Substitutions in a minibinder against a bacterial polyketide cyclase

Target, a bacterial polyketide cyclase: MKEYRFVDHWYIKAPIEVVYNHVADPRTYATWWPSYDSVRVLKDVPYPHVGGQVELIVKSPFGYRLRLEVETAEADPPTYLKTVSRGQLAGTGIWKFSQEGDTTHAEWTWIVRSDHPVLNRLEWIAKPIFALSHVLASGKGHRGLKQLLETSQEAVPAS

Starting binder: SKEELKEKIKKLVKKIEKLTKVATDKYNSPPGDDNPDQDELEDELEKAAKELSKLLKEFFEEEE

Nothing here is measured: every structure and every effect on binding is a computed prediction.

1. A23D, E42L and A49I come first. In the binder's first helix, Ala23 touches target Val135. In its second, Glu42 touches target Leu136 and Lys140 and forms a salt bridge with Arg143, while Ala49 meets target Pro61, Phe62 and Leu132. The variant probably binds far more loosely than the parent sequence, here the starting design. The binder shifts, Asp23 finds no stable partner, Leu42 cannot form the salt bridge, and Ile49 trades Phe62 for Leu136. Charge beside a hydrophobic patch and added bulk at 49 are both plausible causes.

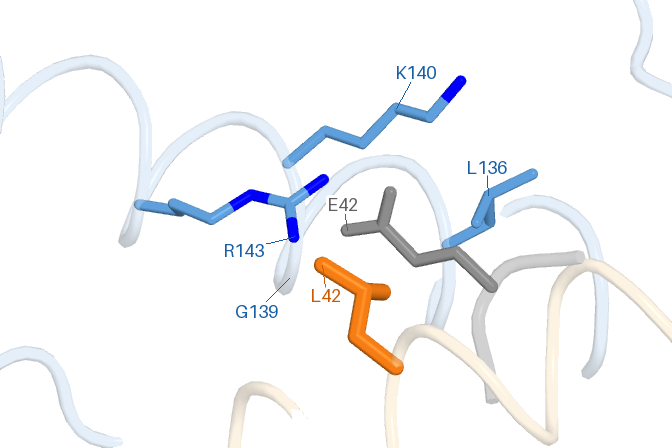
E42L with Leu136, Gly139, Lys140 and Arg143, showing the old side chain in gray, the new in orange and target residues in blue. Dashes in these pictures mark polar contacts in a single prediction; the text follows the consensus of the predictions, so the two can differ.

2. N28W and A49I replace Asn28, which lies against target Asp8 and hydrogen-bonds to the His9 backbone, and Ala49 again. The variant behaves in the model as a severely compromised binder. No reliable binding arrangement emerges, so there are no contacts to explain why.

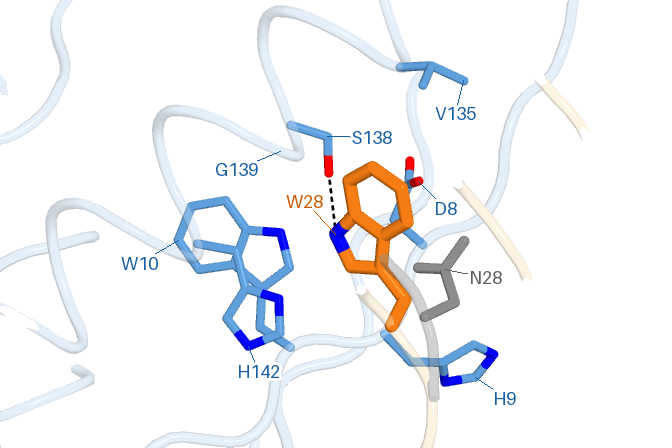
N28W with target Asp8, His9, Trp10 and His142.

3. K6F, D33G and E40R change residues in the first helix, loop and second helix, none with a lasting target contact. They are thought to leave the binder better able to bind. Phe6 joins binder Ile9, Lys10 and Val13 around target Trp124, Gly33 grazes target His142, Arg143 and Lys146, and Arg40 makes no stable contact. Covering tryptophan with another aromatic ring is an attractive explanation, though not isolated. All three carry forward.

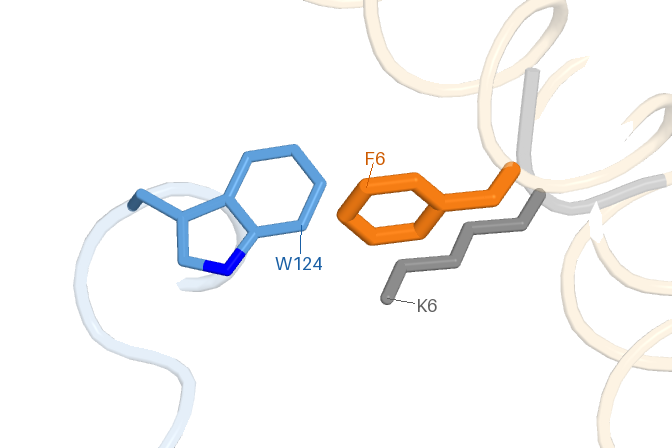
K6F with target Trp124.

4. E17V and Y27F alter the first helix, where Glu17 touches target Pro128 and Tyr27 rests on target Val135 and Gly139. Predicted binding improves over the parent sequence. Both retain those contacts, and Phe27's backbone hydrogen-bonds to target His142, as Tyr27's does in the starting design. Removing a carboxylate and a hydroxyl probably suits these nonpolar surfaces. Both substitutions join the parent sequence.

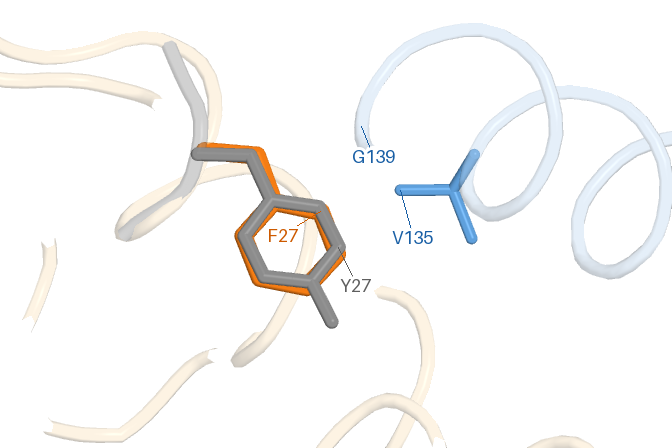
Y27F with target Val135 and Gly139.

5. T24S, D34E and D43A replace Thr24, which brushes target Val135, loop residue Asp34, which pairs with target Lys146 near the like-charged Glu150, and Asp43, which has no stable partner. The variant is probably indistinguishable from the parent sequence, which stays. Ser24 sits against Val135, Ala43 remains free and Glu34 loses the salt bridge. Repulsion from Glu150 may limit that bridge's value.

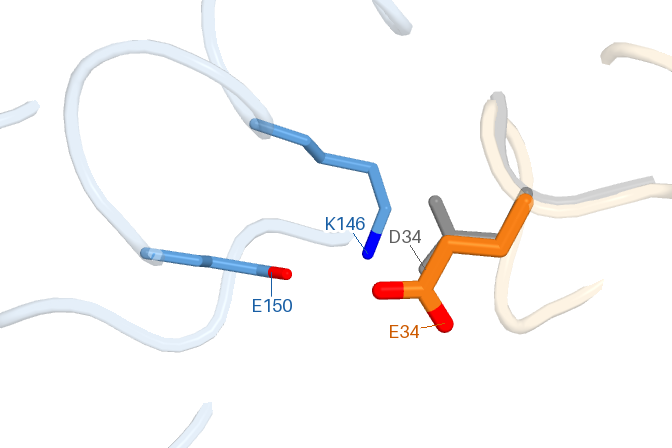
D34E with target Lys146 and Glu150.

6. P31E, Q38E and L45A come next. Loop residue Pro31 hydrogen-bonds through its backbone to target Lys146. In the second helix, Gln38 bonds to the target's Gly139 backbone and touches Arg143, and Leu45 covers target Leu132 and Leu136. The variant models as a compromised binder. Neither new glutamate holds a contact, and Ala45 reaches only Leu136, suggesting losses in both polar and hydrophobic fit.

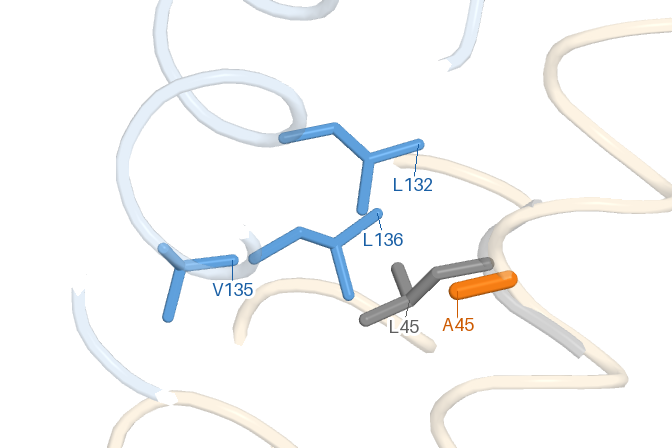
L45A with target Leu132, Val135 and Leu136.

7. Q38N, L45I and L52I conservatively change Gln38, Leu45 and Leu52, the last lying against target Phe62 and Ile129. The variant is expected to be less able to bind. The isoleucines keep their partners, but Asn38 loses its own, probably by being too short. Binder Glu42 also loses its salt bridge, now with target Lys140, and Ser53 its bond to the Phe62 backbone. Branching near the backbone may change how the helix sits.

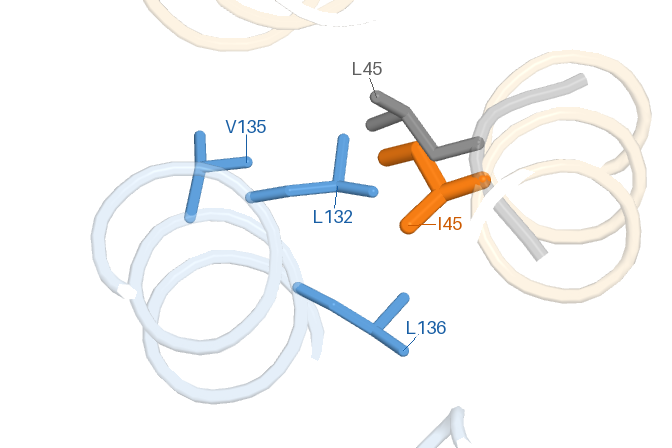
L45I with target Leu132, Val135 and Leu136.

8. Q38E and L45A return with Pro31 intact, again changing the residues facing target Gly139, Arg143, Leu132 and Leu136. Computed binding deteriorates versus the parent sequence, so the pair suffices without P31E. Glu38 only skims Arg143 despite its complementary charge, and lacks an amide to donate a hydrogen bond to Gly139. Ala45 again loses Leu132.

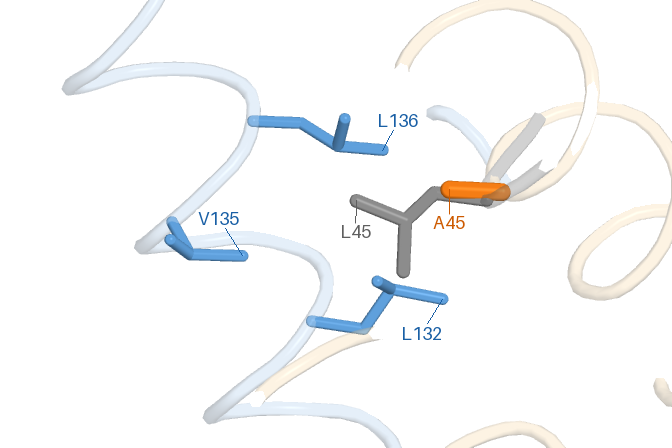
L45A with target Leu132, Val135 and Leu136.

9. F27Q and L52E replace Phe27, on target Val135 and Gly139, and Leu52, on target Phe62 and Ile129. Binding is probably far looser than in the parent sequence. Both new side chains make only glancing contacts, and binder Asn28 and Gln38 lose hydrogen bonds to target Asp8 and Gly139. Polar groups likely give up water here without finding good partners.

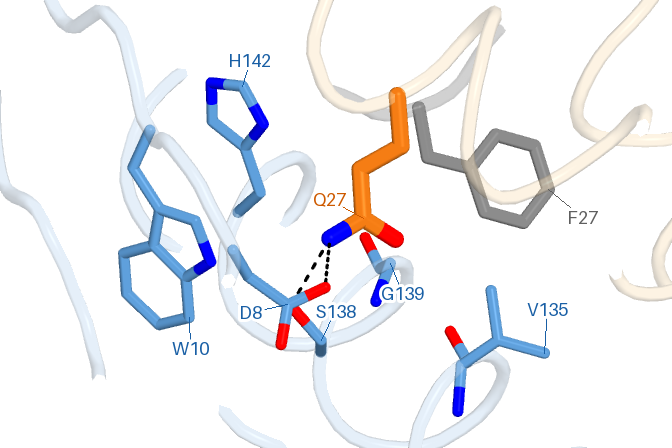
F27Q with target Asp8, Val135, Gly139 and His142.

10. E42Q, E46F and A49F change two glutamates that each touch target Leu136 and pair with Lys140, plus the alanine beside target Pro61, Phe62 and Leu132. The variant behaves as a badly compromised binder in the prediction. Both salt bridges vanish and Phe46 contacts Pro61 instead. Phe49 adds target Ile129, but binder Leu52 loses Phe62 and Ser53 its hydrogen bond there, suggesting crowding.

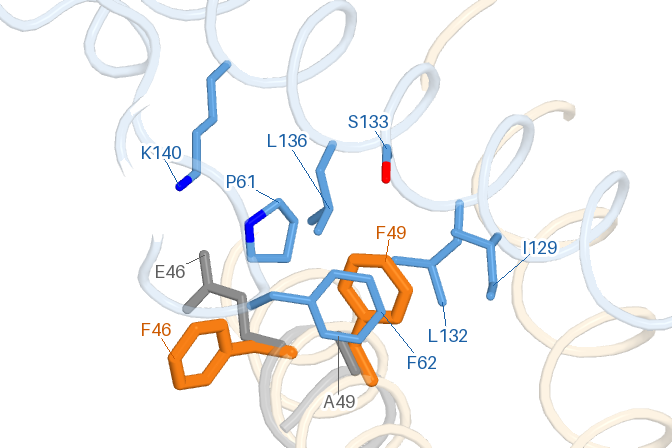
A49F and E46F with target Pro61, Phe62, Leu132, Leu136 and Lys140.

11. L45V and K50R replace Leu45, on target Leu132 and Leu136, and Lys50, which grazes target Pro61. They are thought to leave the binder less able to bind. Arg50 remains peripheral and Val45 keeps both leucines, but binder Ala49 loses Leu132, as it does in the Ala45 and Ile45 variants. Leucine's particular shape may seat this helix best.

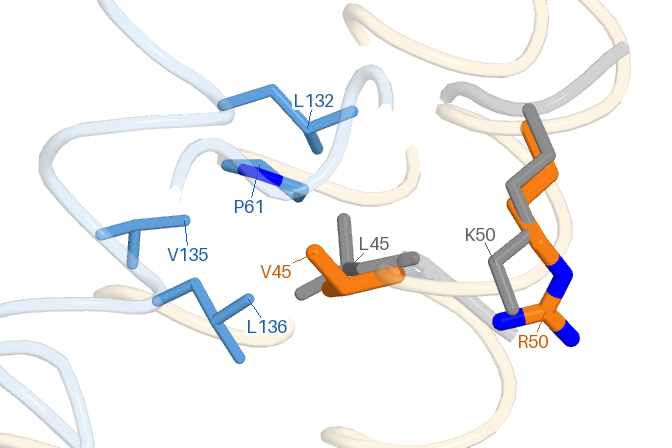
L45V and K50R with target Pro61, Leu132, Val135 and Leu136.

12. I9Y and E46L replace Ile9, against target Trp124, and Glu46, against target Leu136 and Lys140. Modelled binding falls below that of the parent sequence. Tyr9 touches Trp124 and hydrogen-bonds to its backbone, but binder Lys10 and Val13 lose that tryptophan and Val17 loses target Pro128. Leu46 gives up the salt bridge and meets target Pro61. One new bond apparently cannot repay these losses.

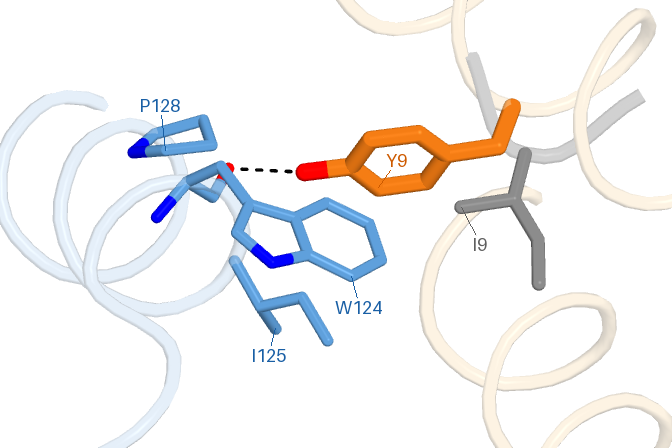
I9Y with target Trp124, Ile125 and Pro128.

13. F27V and D34E revisit the ring on target Val135 and Gly139 and the loop's salt bridge to target Lys146. The variant probably binds much more loosely than the parent sequence. Val27 touches only Gly139, Glu34 has no stable partner, and binder Asn28 and Gln38 lose hydrogen bonds, as with Gln27. Since variant 5 tolerates D34E, the missing ring is the likelier cause.

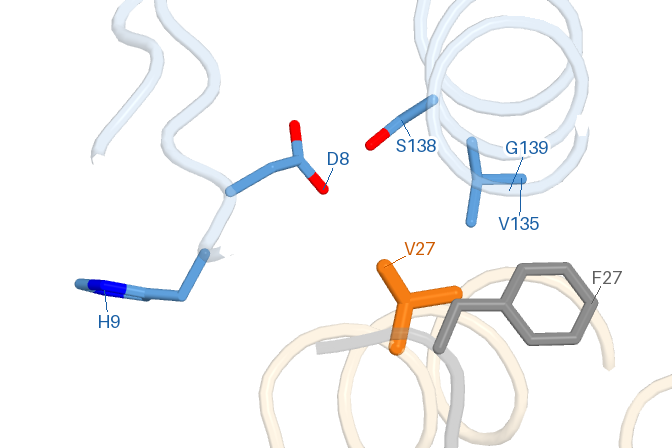
F27V with target Asp8, His9, Val135 and Gly139.

14. F27Y and E42M restore tyrosine over target Val135 and Gly139 and replace the glutamate at target Leu136 and Lys140. The variant models as a weaker binder. Tyr27 keeps the same contacts, while Met42 adds Gly139 but cannot form a salt bridge. The lost charge, the returning hydroxyl or both could be responsible.

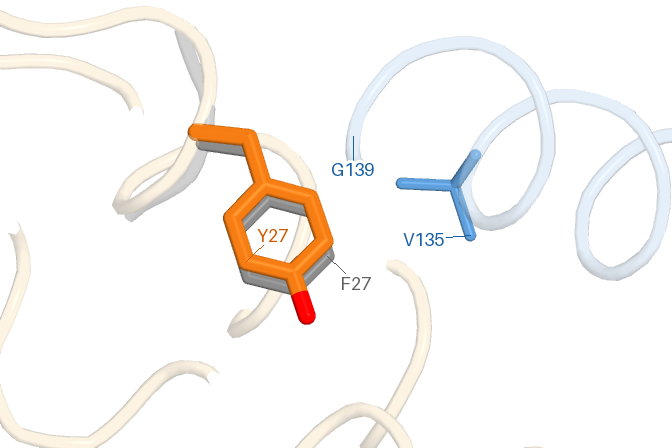
F27Y with target Val135 and Gly139.

15. L45P and S53Q change Leu45, on target Leu132 and Leu136, and Ser53, which hydrogen-bonds to the target's Phe62 backbone. The variant is expected to be far less able to bind. Pro45 keeps only Leu136, Gln53 loses the hydrogen bond, and binder Gln38 and Asp39 release target Arg143. Proline lacks the backbone hydrogen a helix needs, so distortion is likely.

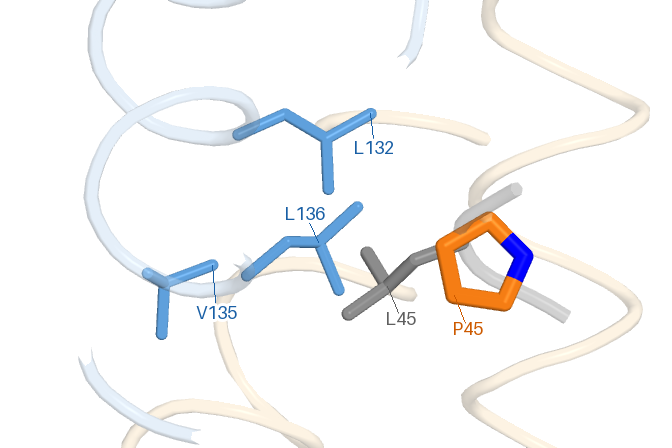
L45P with target Leu132, Val135 and Leu136.

16. N28S and L45A shorten Asn28, which bonds to target Asp8 and the His9 backbone, and Leu45, on target Leu132 and Leu136. Predicted binding declines versus the parent sequence. Ser28 keeps only the Asp8 bond. Ala45 touches both leucines this time, but binder Glu46 loses Leu136 and Ala49 loses Leu132, again suggesting that Leu45 supports its neighbours.

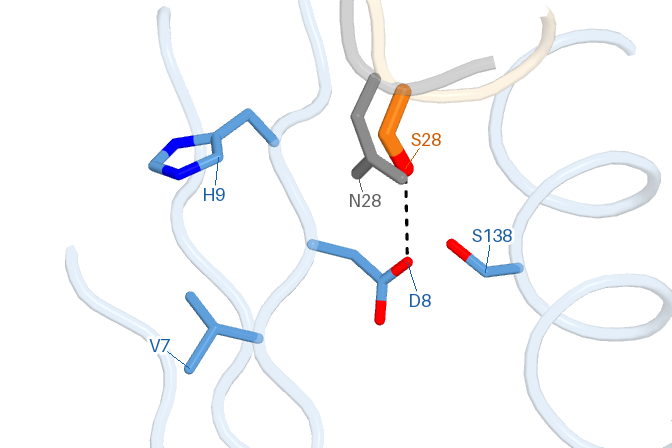
N28S with target Val7, Asp8, His9 and Ser138.

The best design overall is variant 4, carrying K6F, E17V, Y27F, D33G and E40R. It is predicted, with a confident interface, to bind better than the starting design.

Final binder: SKEELFEKIKKLVKKIVKLTKVATDKFNSPPGGDNPDQDRLEDELEKAAKELSKLLKEFFEEEE

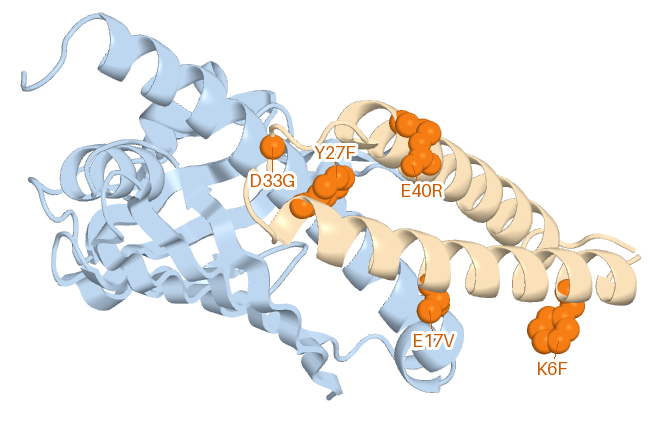
The final complex, with the target pale blue, the binder pale orange and side chains that differ from the start as orange spheres.

Since substitutions always come in groups, preferences at single positions are inferences. Along the binder's first helix, the predictions favor nonpolar cover: Phe6, Ile9 and Val13 around target Trp124, Val17 on Pro128, and an aromatic ring at 27, preferably phenylalanine, on Val135 and Gly139. Along the second, they favor Leu45 on target Leu132 and Leu136, a small Ala49 beside Pro61 and Phe62, and Leu52 on Phe62 and Ile129.

Around this core, they favor Asn28, Gln38 and Ser53 for hydrogen bonds to the target backbone at His9, Gly139 and Phe62, and the acids Asp39, Glu42 and Glu46 facing target Arg143 and Lys140. The loop's salt bridge at 34 looks dispensable. They argue against charge at binder positions 23 and 52, bulk at 49, losing the ring at 27, neutralizing 42 or 46, and replacing Leu45, especially with proline.